# A nanobody against ribosomal protein bS16

We began with a 120-residue nanobody modelled against bS16, a protein of the bacterial small ribosomal subunit. It lay across the target's strands and neighbouring loops, using all three CDRs and part of its framework.

Target sequence: MPVRIRLMRLGRKKKPFFRVIAADSRSPRDGKFLDILGYYNPLKEPYEFKVDSEKVKLWLQRGAEPTETVRALLKREGLL

Starting nanobody: QVQLVESGGGMVQPGGSLRLSCAASGFTSDDIEMSWVRRAPGKGPEWVSGIIPFVDSTYYADSVKGRFTISRDNAKNTLYLQMNSLKPEDTALYYCVKVFFEGKKLKSSWGQGTQVTVSS

Structure prediction before any mutation:
Amino acid sequence: MPVRIRLMRLGRKKKPFFRVIAADSRSPRDGKFLDILGYYNPLKEPYEFKVDSEKVKLWLQRGAEPTETVRALLKREGLL
Amino acid sequence: QVQLVESGGGMVQPGGSLRLSCAASGFTSDDIEMSWVRRAPGKGPEWVSGIIPFVDSTYYADSVKGRFTISRDNAKNTLYLQMNSLKPEDTALYYCVKVFFEGKKLKSSWGQGTQVTVSS
């Protein structure tokens, strides 16, 4: 059963801020997650994407699949 | 290093209220979040509410929205959780948690927890 690396919204509608998490793909709506990998602030210029690279590498090695948005962010960080 | 000390837990009847406090001491860099996390018997951690200072934002788990209010007193370096309309399902050990980066490592500091028991 696949694990996703995805964004979990913490901010409100007008002030989005996200936690980057590893989560079971079957439980996305509860906010339940297996691990916290970092945070993403899209409102900052330039945007701030800050992850623990060792954690990201471990979850990718375990077969976790990033969402399209997270994949793009990880490519910009050189982690994909 | 940072130390977090929770207080304010106890036994209360359903429908009651409690106010949890978390006194923080010490220094961390690159602070991201201060939050309340609870562990009910036999269950994993649930992140019930948090404050993200640099975006001036708060969040609540759906299970506590409308009943719990998080706040912070920066002068006292203290985080609060006002819990109203308590239910037996809120019974748990409540931890204060600070999440921060040290360099490239994402770290968290946890208090020892304060027990909240909602029972008749």
């Amino acid at each position: 059963m696949p694990v996703r690396i995805r964004l979990m919204r913490l901010g409100r509608k007008k002030k989005p801020f996200f936690r980057v998490i590893a989560a079971d793909s079957r439980s996305p709506r509860d906010g339940k997650f297996l691990d916290i990998l970092g945070y993403y602030n899209p409102l900052k210029e330039p945007y701030e994407f800050k992850v623990d690279s060792e954690k990201v590498k471990l979850w990718l090695q375990r077969g976790a699949e990033p969402t399209e948005t997270v994949r793009a962010l990880l490519k910009r960080e050189g982690l994909l | 290093q940072v130390q977090l000390v929770e207080s304010g837990g106890g036994m209360v009847q359903p429908g009651g209220s409690l106010r949890l406090s978390c006194a923080a001491s010490g220094f961390t860099s690159d602070d991201i979040e201060m939050s309340w996390v609870r562990r009910a018997p036999g269950k994993g951690p649930e992140w019930v509410s948090g404050i993200i200072p640099f975006v001036d934002s708060t969040y609540y788990a759906d299970s506590v929205k409308g009943r719990f209010t998080i706040s912070r007193d920066n002068a006292k370096n203290t985080l609060y959780l006002q819990m109203n309309s308590l239910k037996p399902e809120d019974t748990a050990l409540y931890y204060c948690v600070k999440v921060f980066f040290e360099g490239k490592k994402l770290k968290s500091s946890w208090g020892q927890g304060t027990q909240v028991t909602v029972s008749s």

Numbering runs sequentially along each chain. In CDR1, Glu33 paired with target Arg19, while Ile32 joined CDR3's Val99 against target Tyr39. CDR2 covered target Leu10 and Phe17, Phe101 and Leu106 of CDR3 rested on the strands, and framework Trp47 touched target Phe33 and Ile36.

All structures and binding effects here were predicted, and none was measured. We compared each candidate with the template, meaning the best design up to that point.

## The central arginine and the strands

Our first candidate, E33Y, replaced the glutamate that formed a salt bridge with target Arg19 and a hydrogen bond with target Tyr39. Applied to the template, it yielded a far looser predicted binder. No reliable pose emerged, but a bulky, neutral ring probably could not stand in for that negative charge.

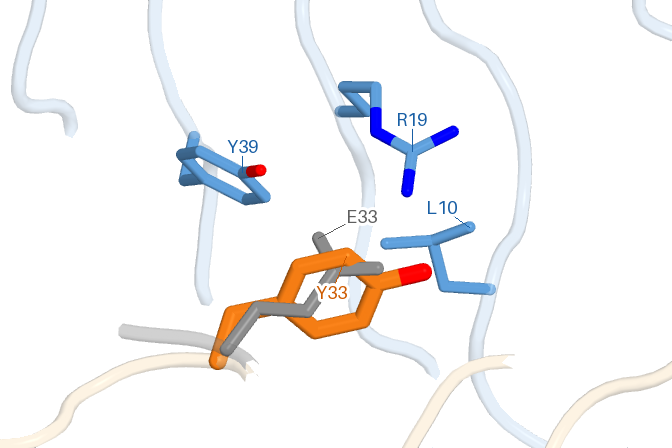
E33Y is laid onto the earlier design's pose, with the old side chain gray, the new one orange, and target Leu10, Arg19 and Tyr39 blue. In every panel, a dashed line is a polar contact in that particular model; the text goes by what most predictions agree on, which may be fewer bonds.

Next came Y59I with L106F. Tyr59 had touched target Leu10 and hydrogen-bonded to Arg19; Leu106 had nestled against target Ile36, Leu37 and Tyr39, with a backbone hydrogen bond to Asp52. Set against the template, this candidate's computed binding was far inferior. Its placement was uncertain, and we could not apportion the loss between the mutations.

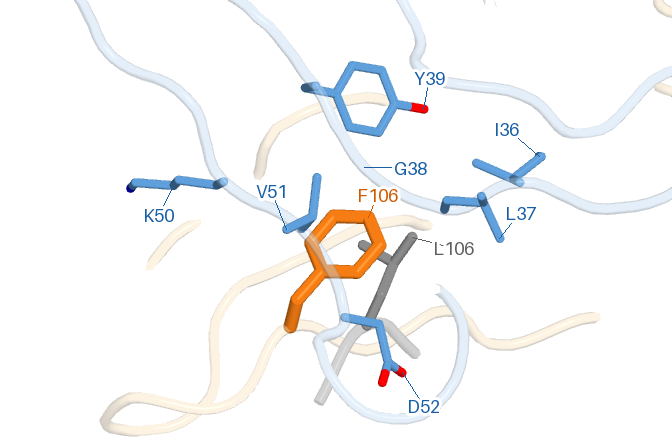
L106F is shown with target Ile36, Leu37, Tyr39 and Asp52.

Y59R changed only the tyrosine beside target Leu10 and Arg19. In our screen, it was predicted to weaken binding greatly. There was no dependable structure to inspect, though a positive charge near target Arg19 would plausibly be repelled.

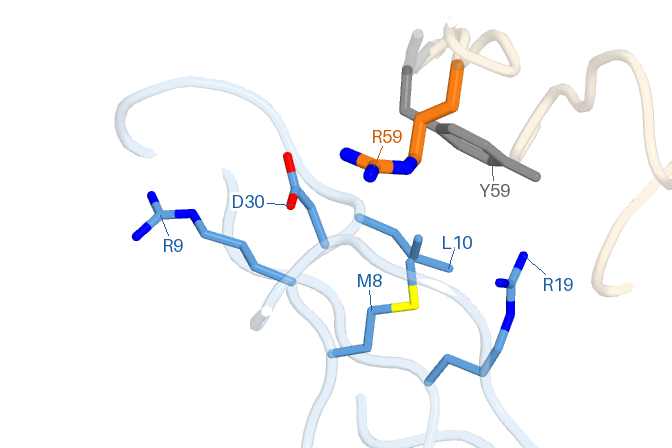
Y59R is shown with target Arg9, Leu10 and Arg19.

F101I removed the ring lying on target Lys50 and Val51. Following this mutation, the nanobody was expected to bind far less tightly. The pose was again unresolved; perhaps a smaller, branched side chain could not cover that patch.

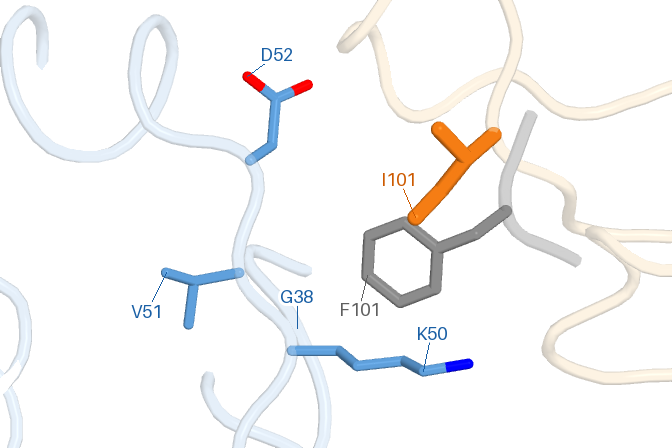
F101I appears beside target Gly38, Lys50, Val51 and Asp52.

## CDR2 and the CDR3 leucine

V55Y enlarged a valine that touched target Phe17. It yielded a tighter predicted binder, which became the template. The tyrosine kept that contact and also reached target Asn41, so its extra surface may have helped.

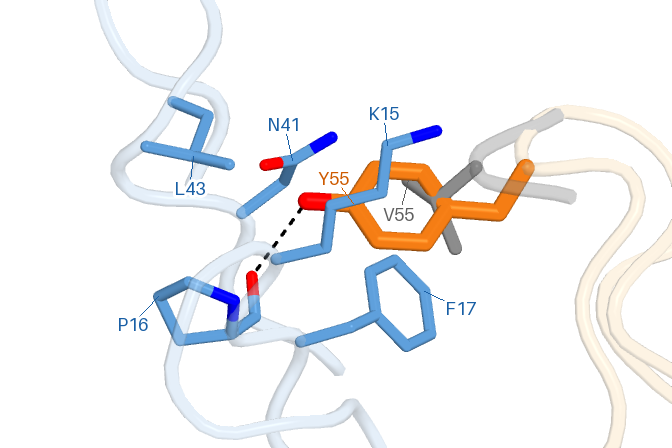
V55Y is shown with target Lys15, Phe17 and Asn41.

L106Y altered the leucine now pressed against target Ile36, Leu37, Tyr39 and Asp52. Against the new template, its modelled binding was far inferior. The nanobody could not be placed reliably, but a rigid ring may have been too large for the site.

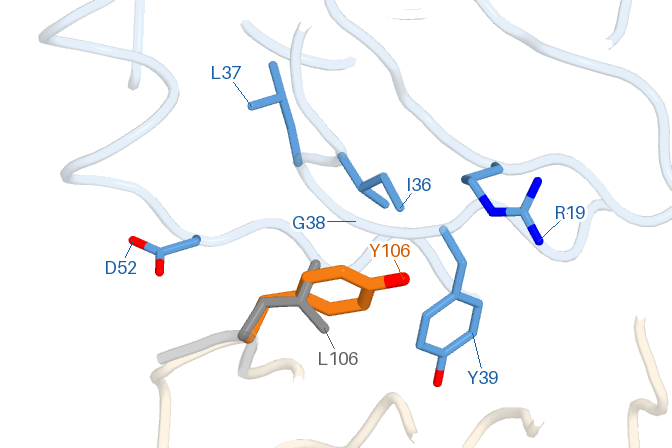
L106Y appears among target Ile36, Leu37, Tyr39 and Asp52.

Y59D put an acid where tyrosine had met target Leu10 and Arg19. It was predicted to weaken binding sharply. The aspartate still touched Leu10 and formed a salt bridge with target Arg29, but the Arg19 hydrogen bond disappeared, and binder Trp47 left target Ile36. The new charge pair apparently could not replace what tyrosine supplied.

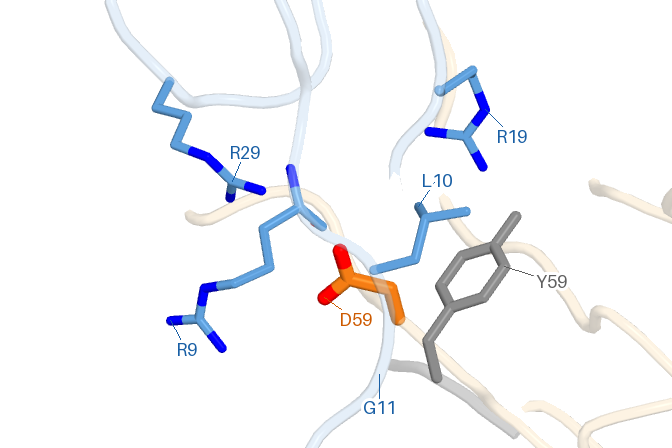
Y59D is shown with target Leu10, Arg19 and Arg29.

F54S removed a ring that had originally touched target Phe17 but had no stable partner in this template. After the mutation, the nanobody was expected to bind more tightly, and we carried it forward. Ser54 only grazed target Lys44, while binder Asp56 gained a backbone hydrogen bond to target Lys15. Shedding an idle ring may have let the loop settle.

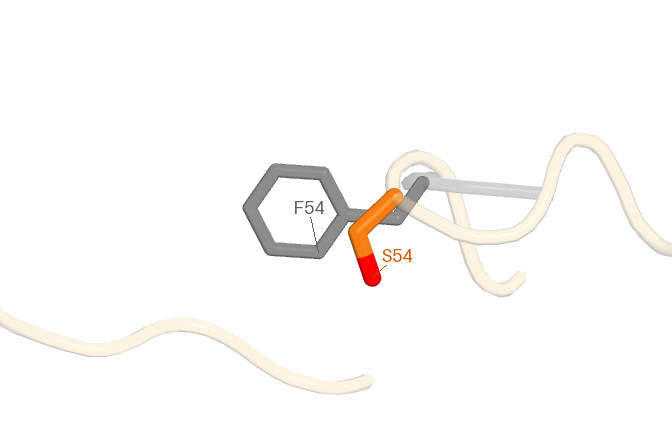
F54S is shown, with no target residue near enough to draw.

## CDR3 along the target's strand and helix

F101Y added a hydroxyl to the ring on target Lys50 and Val51. It yielded a much looser binder in the prediction. Tyr101 hydrogen-bonded to the backbone of target Lys50 but left Val51, and the nanobody shifted, bringing more framework against target Lys32 and Phe33. Its links to target Lys15 and Glu54 broke, suggesting that accommodating the hydroxyl cost contacts elsewhere.

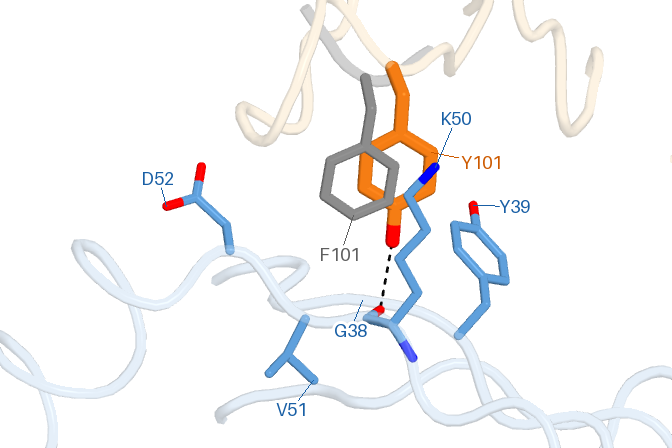
F101Y appears beside target Tyr39, Lys50 and Val51.

K105N replaced a lysine that, in the template, formed a salt bridge with target Glu54. This candidate's computed binding proved far inferior. Asn105 merely brushed target Asp52, and binder Leu106 lost its contact with target Tyr39. Either the missing charge or the disturbed neighbour could have mattered.

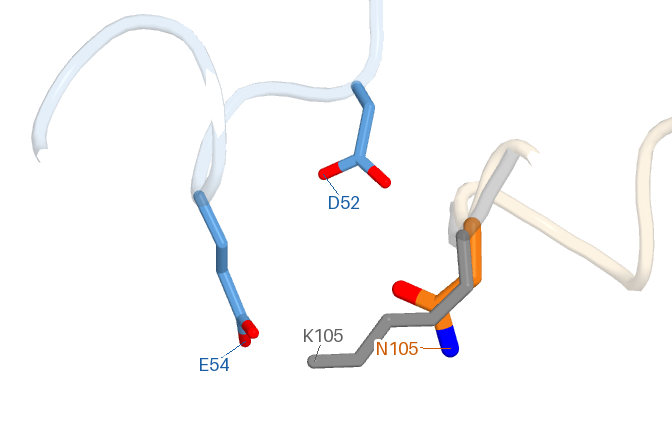
K105N is shown with target Asp52 and Glu54.

## Around target Phe17, Leu10 and Lys50

Y55S with Y59W changed two tyrosines, the first on target Phe17 and Asn41, the second on target Leu10 and Arg19. Together they were predicted to weaken binding greatly. Ser55 made no lasting contact, and Trp59 kept Leu10 without the hydrogen bond to Arg19. Both losses were plausible causes, and we could not separate them.

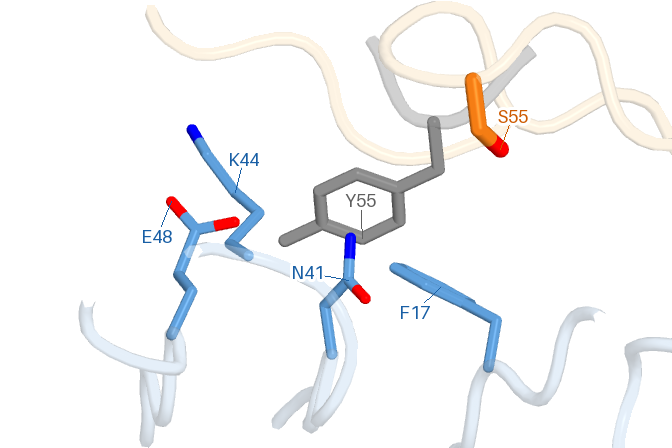
Y55S is shown with target Phe17, Asn41, Lys44 and Glu48.

Y55F with L106P altered that same tyrosine on target Phe17 and Asn41, along with the leucine on the target's strands. With both in place, the nanobody was expected to bind far less tightly. Phe55 kept only Phe17, and in a shifted pose Pro106 traded target Ile36, Leu37 and Tyr39 for Gly38, Lys50 and Val51. Proline has no backbone NH, which may explain why the hydrogen bond to target Asp52 vanished, although neither mutation was tested alone.

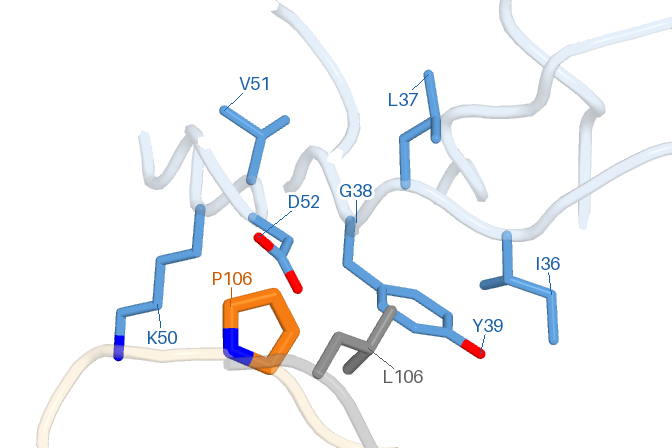
L106P appears with target Ile36 to Tyr39 and Lys50 to Asp52.

T58L replaced a threonine with no consistent target contact. Applied to the template, it yielded a far looser predicted binder. Leu58 scarcely reached target Leu10, binder Pro45 met target Phe33, and binder Leu106 lost target Tyr39. These small changes did not readily explain so large an effect.

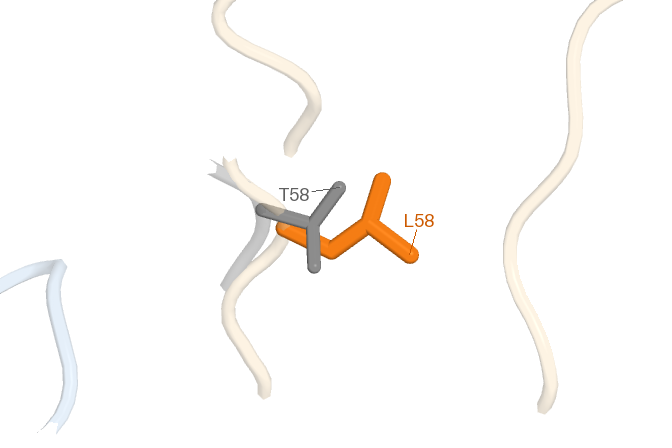
T58L is shown, with no target residue within drawing range.

Y55V with F101W restored valine where tyrosine had touched target Phe17 and Asn41, and enlarged the ring on target Lys50 and Val51. Set against the template, this candidate's predicted binding was superior, and it became the new template. Trp101 spread across target Gly38, Lys50, Val51 and Asp52, while Val55 kept target Phe17 and made a backbone hydrogen bond to Lys15. Framework Glu46 and Trp47 engaged target Gly31, although binder Lys105 lost its salt bridge. The broader ring offered an appealing explanation, but the gain belonged to the pair.

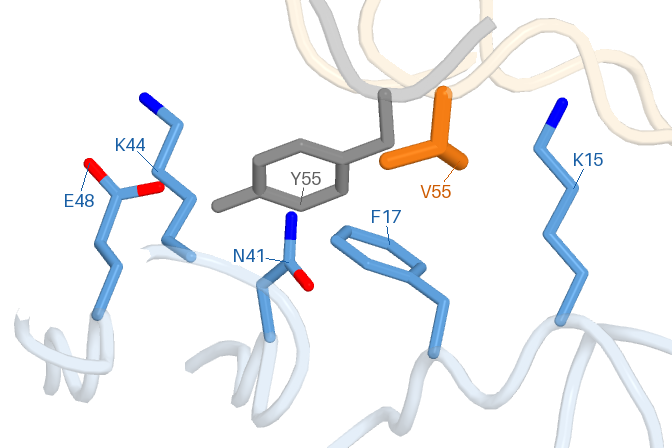
Y55V is shown with target Lys15, Phe17 and Asn41.

## The target's Lys50 and Arg19

W101E exchanged that broad ring, spanning target Gly38 and Lys50 to Asp52, for an acid. In our screen, it was predicted to weaken binding severely. Glu101 formed a salt bridge with target Lys50 but abandoned the rest of the patch, and binder Leu106 lost target Ile36. Coverage seemed to matter more here than complementary charge.

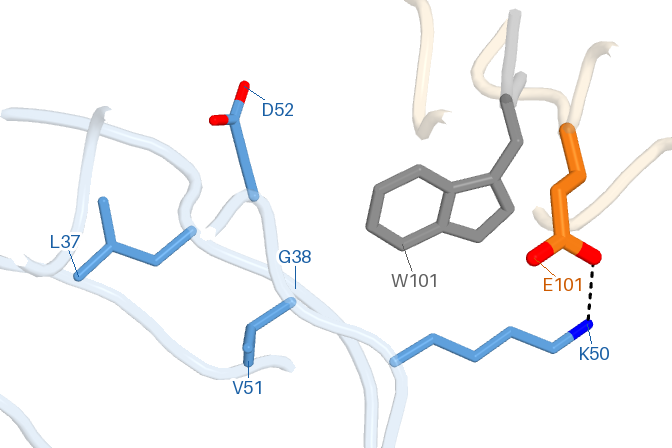
W101E appears beside target Gly38, Lys50, Val51 and Asp52.

D31S with G50D changed two binder residues that had no regular contact with the target. Following these mutations, the nanobody was expected to bind less tightly. Ser31 remained unengaged, while binder Asp50 paired with target Arg19 and binder Tyr59 lost its hold on that arginine. The new acid may have displaced a better partner, though its effect was not isolated.

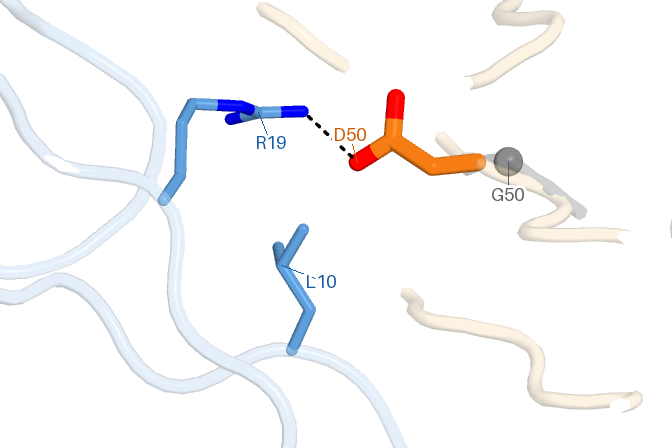
G50D is shown with target Leu10 and Arg19.

## The whole interface

The best design overall was the template produced by Y55V with F101W. Because position 55 had returned to valine, it differed from the start only by F54S and F101W. Its predicted binding was far better than the starting design's, and its interface was modelled with confidence.

Final nanobody: QVQLVESGGGMVQPGGSLRLSCAASGFTSDDIEMSWVRRAPGKGPEWVSGIIPSVDSTYYADSVKGRFTISRDNAKNTLYLQMNSLKPEDTALYYCVKVFWEGKKLKSSWGQGTQVTVSS

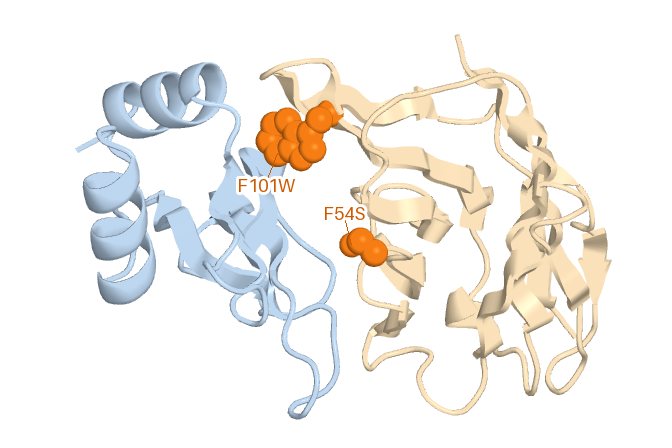
The final complex is shown with the target pale blue, the binder pale orange, and side chains that differ from the start as orange spheres.

So what did this target want? Around target Arg19, the predictions favored a binder with glutamate at 33 and tyrosine at 59, combining charge, packing and hydrogen bonding. On the strands, they favored a broad aromatic at 101, tryptophan in the best design, and leucine at 106 with its backbone free to bond. Binder Ile32, Trp47, Ile52 and Val99 supplied hydrophobic support but were never varied. In CDR2, a small polar residue suited position 54, and either valine or tyrosine at 55 covered target Phe17.

The predictions also favored keeping binder Thr58 and Lys105. They went against candidates with aromatics or proline at 106, with isoleucine, tyrosine or glutamate at 101, and with new salt bridges gained at the expense of existing packing and hydrogen bonds.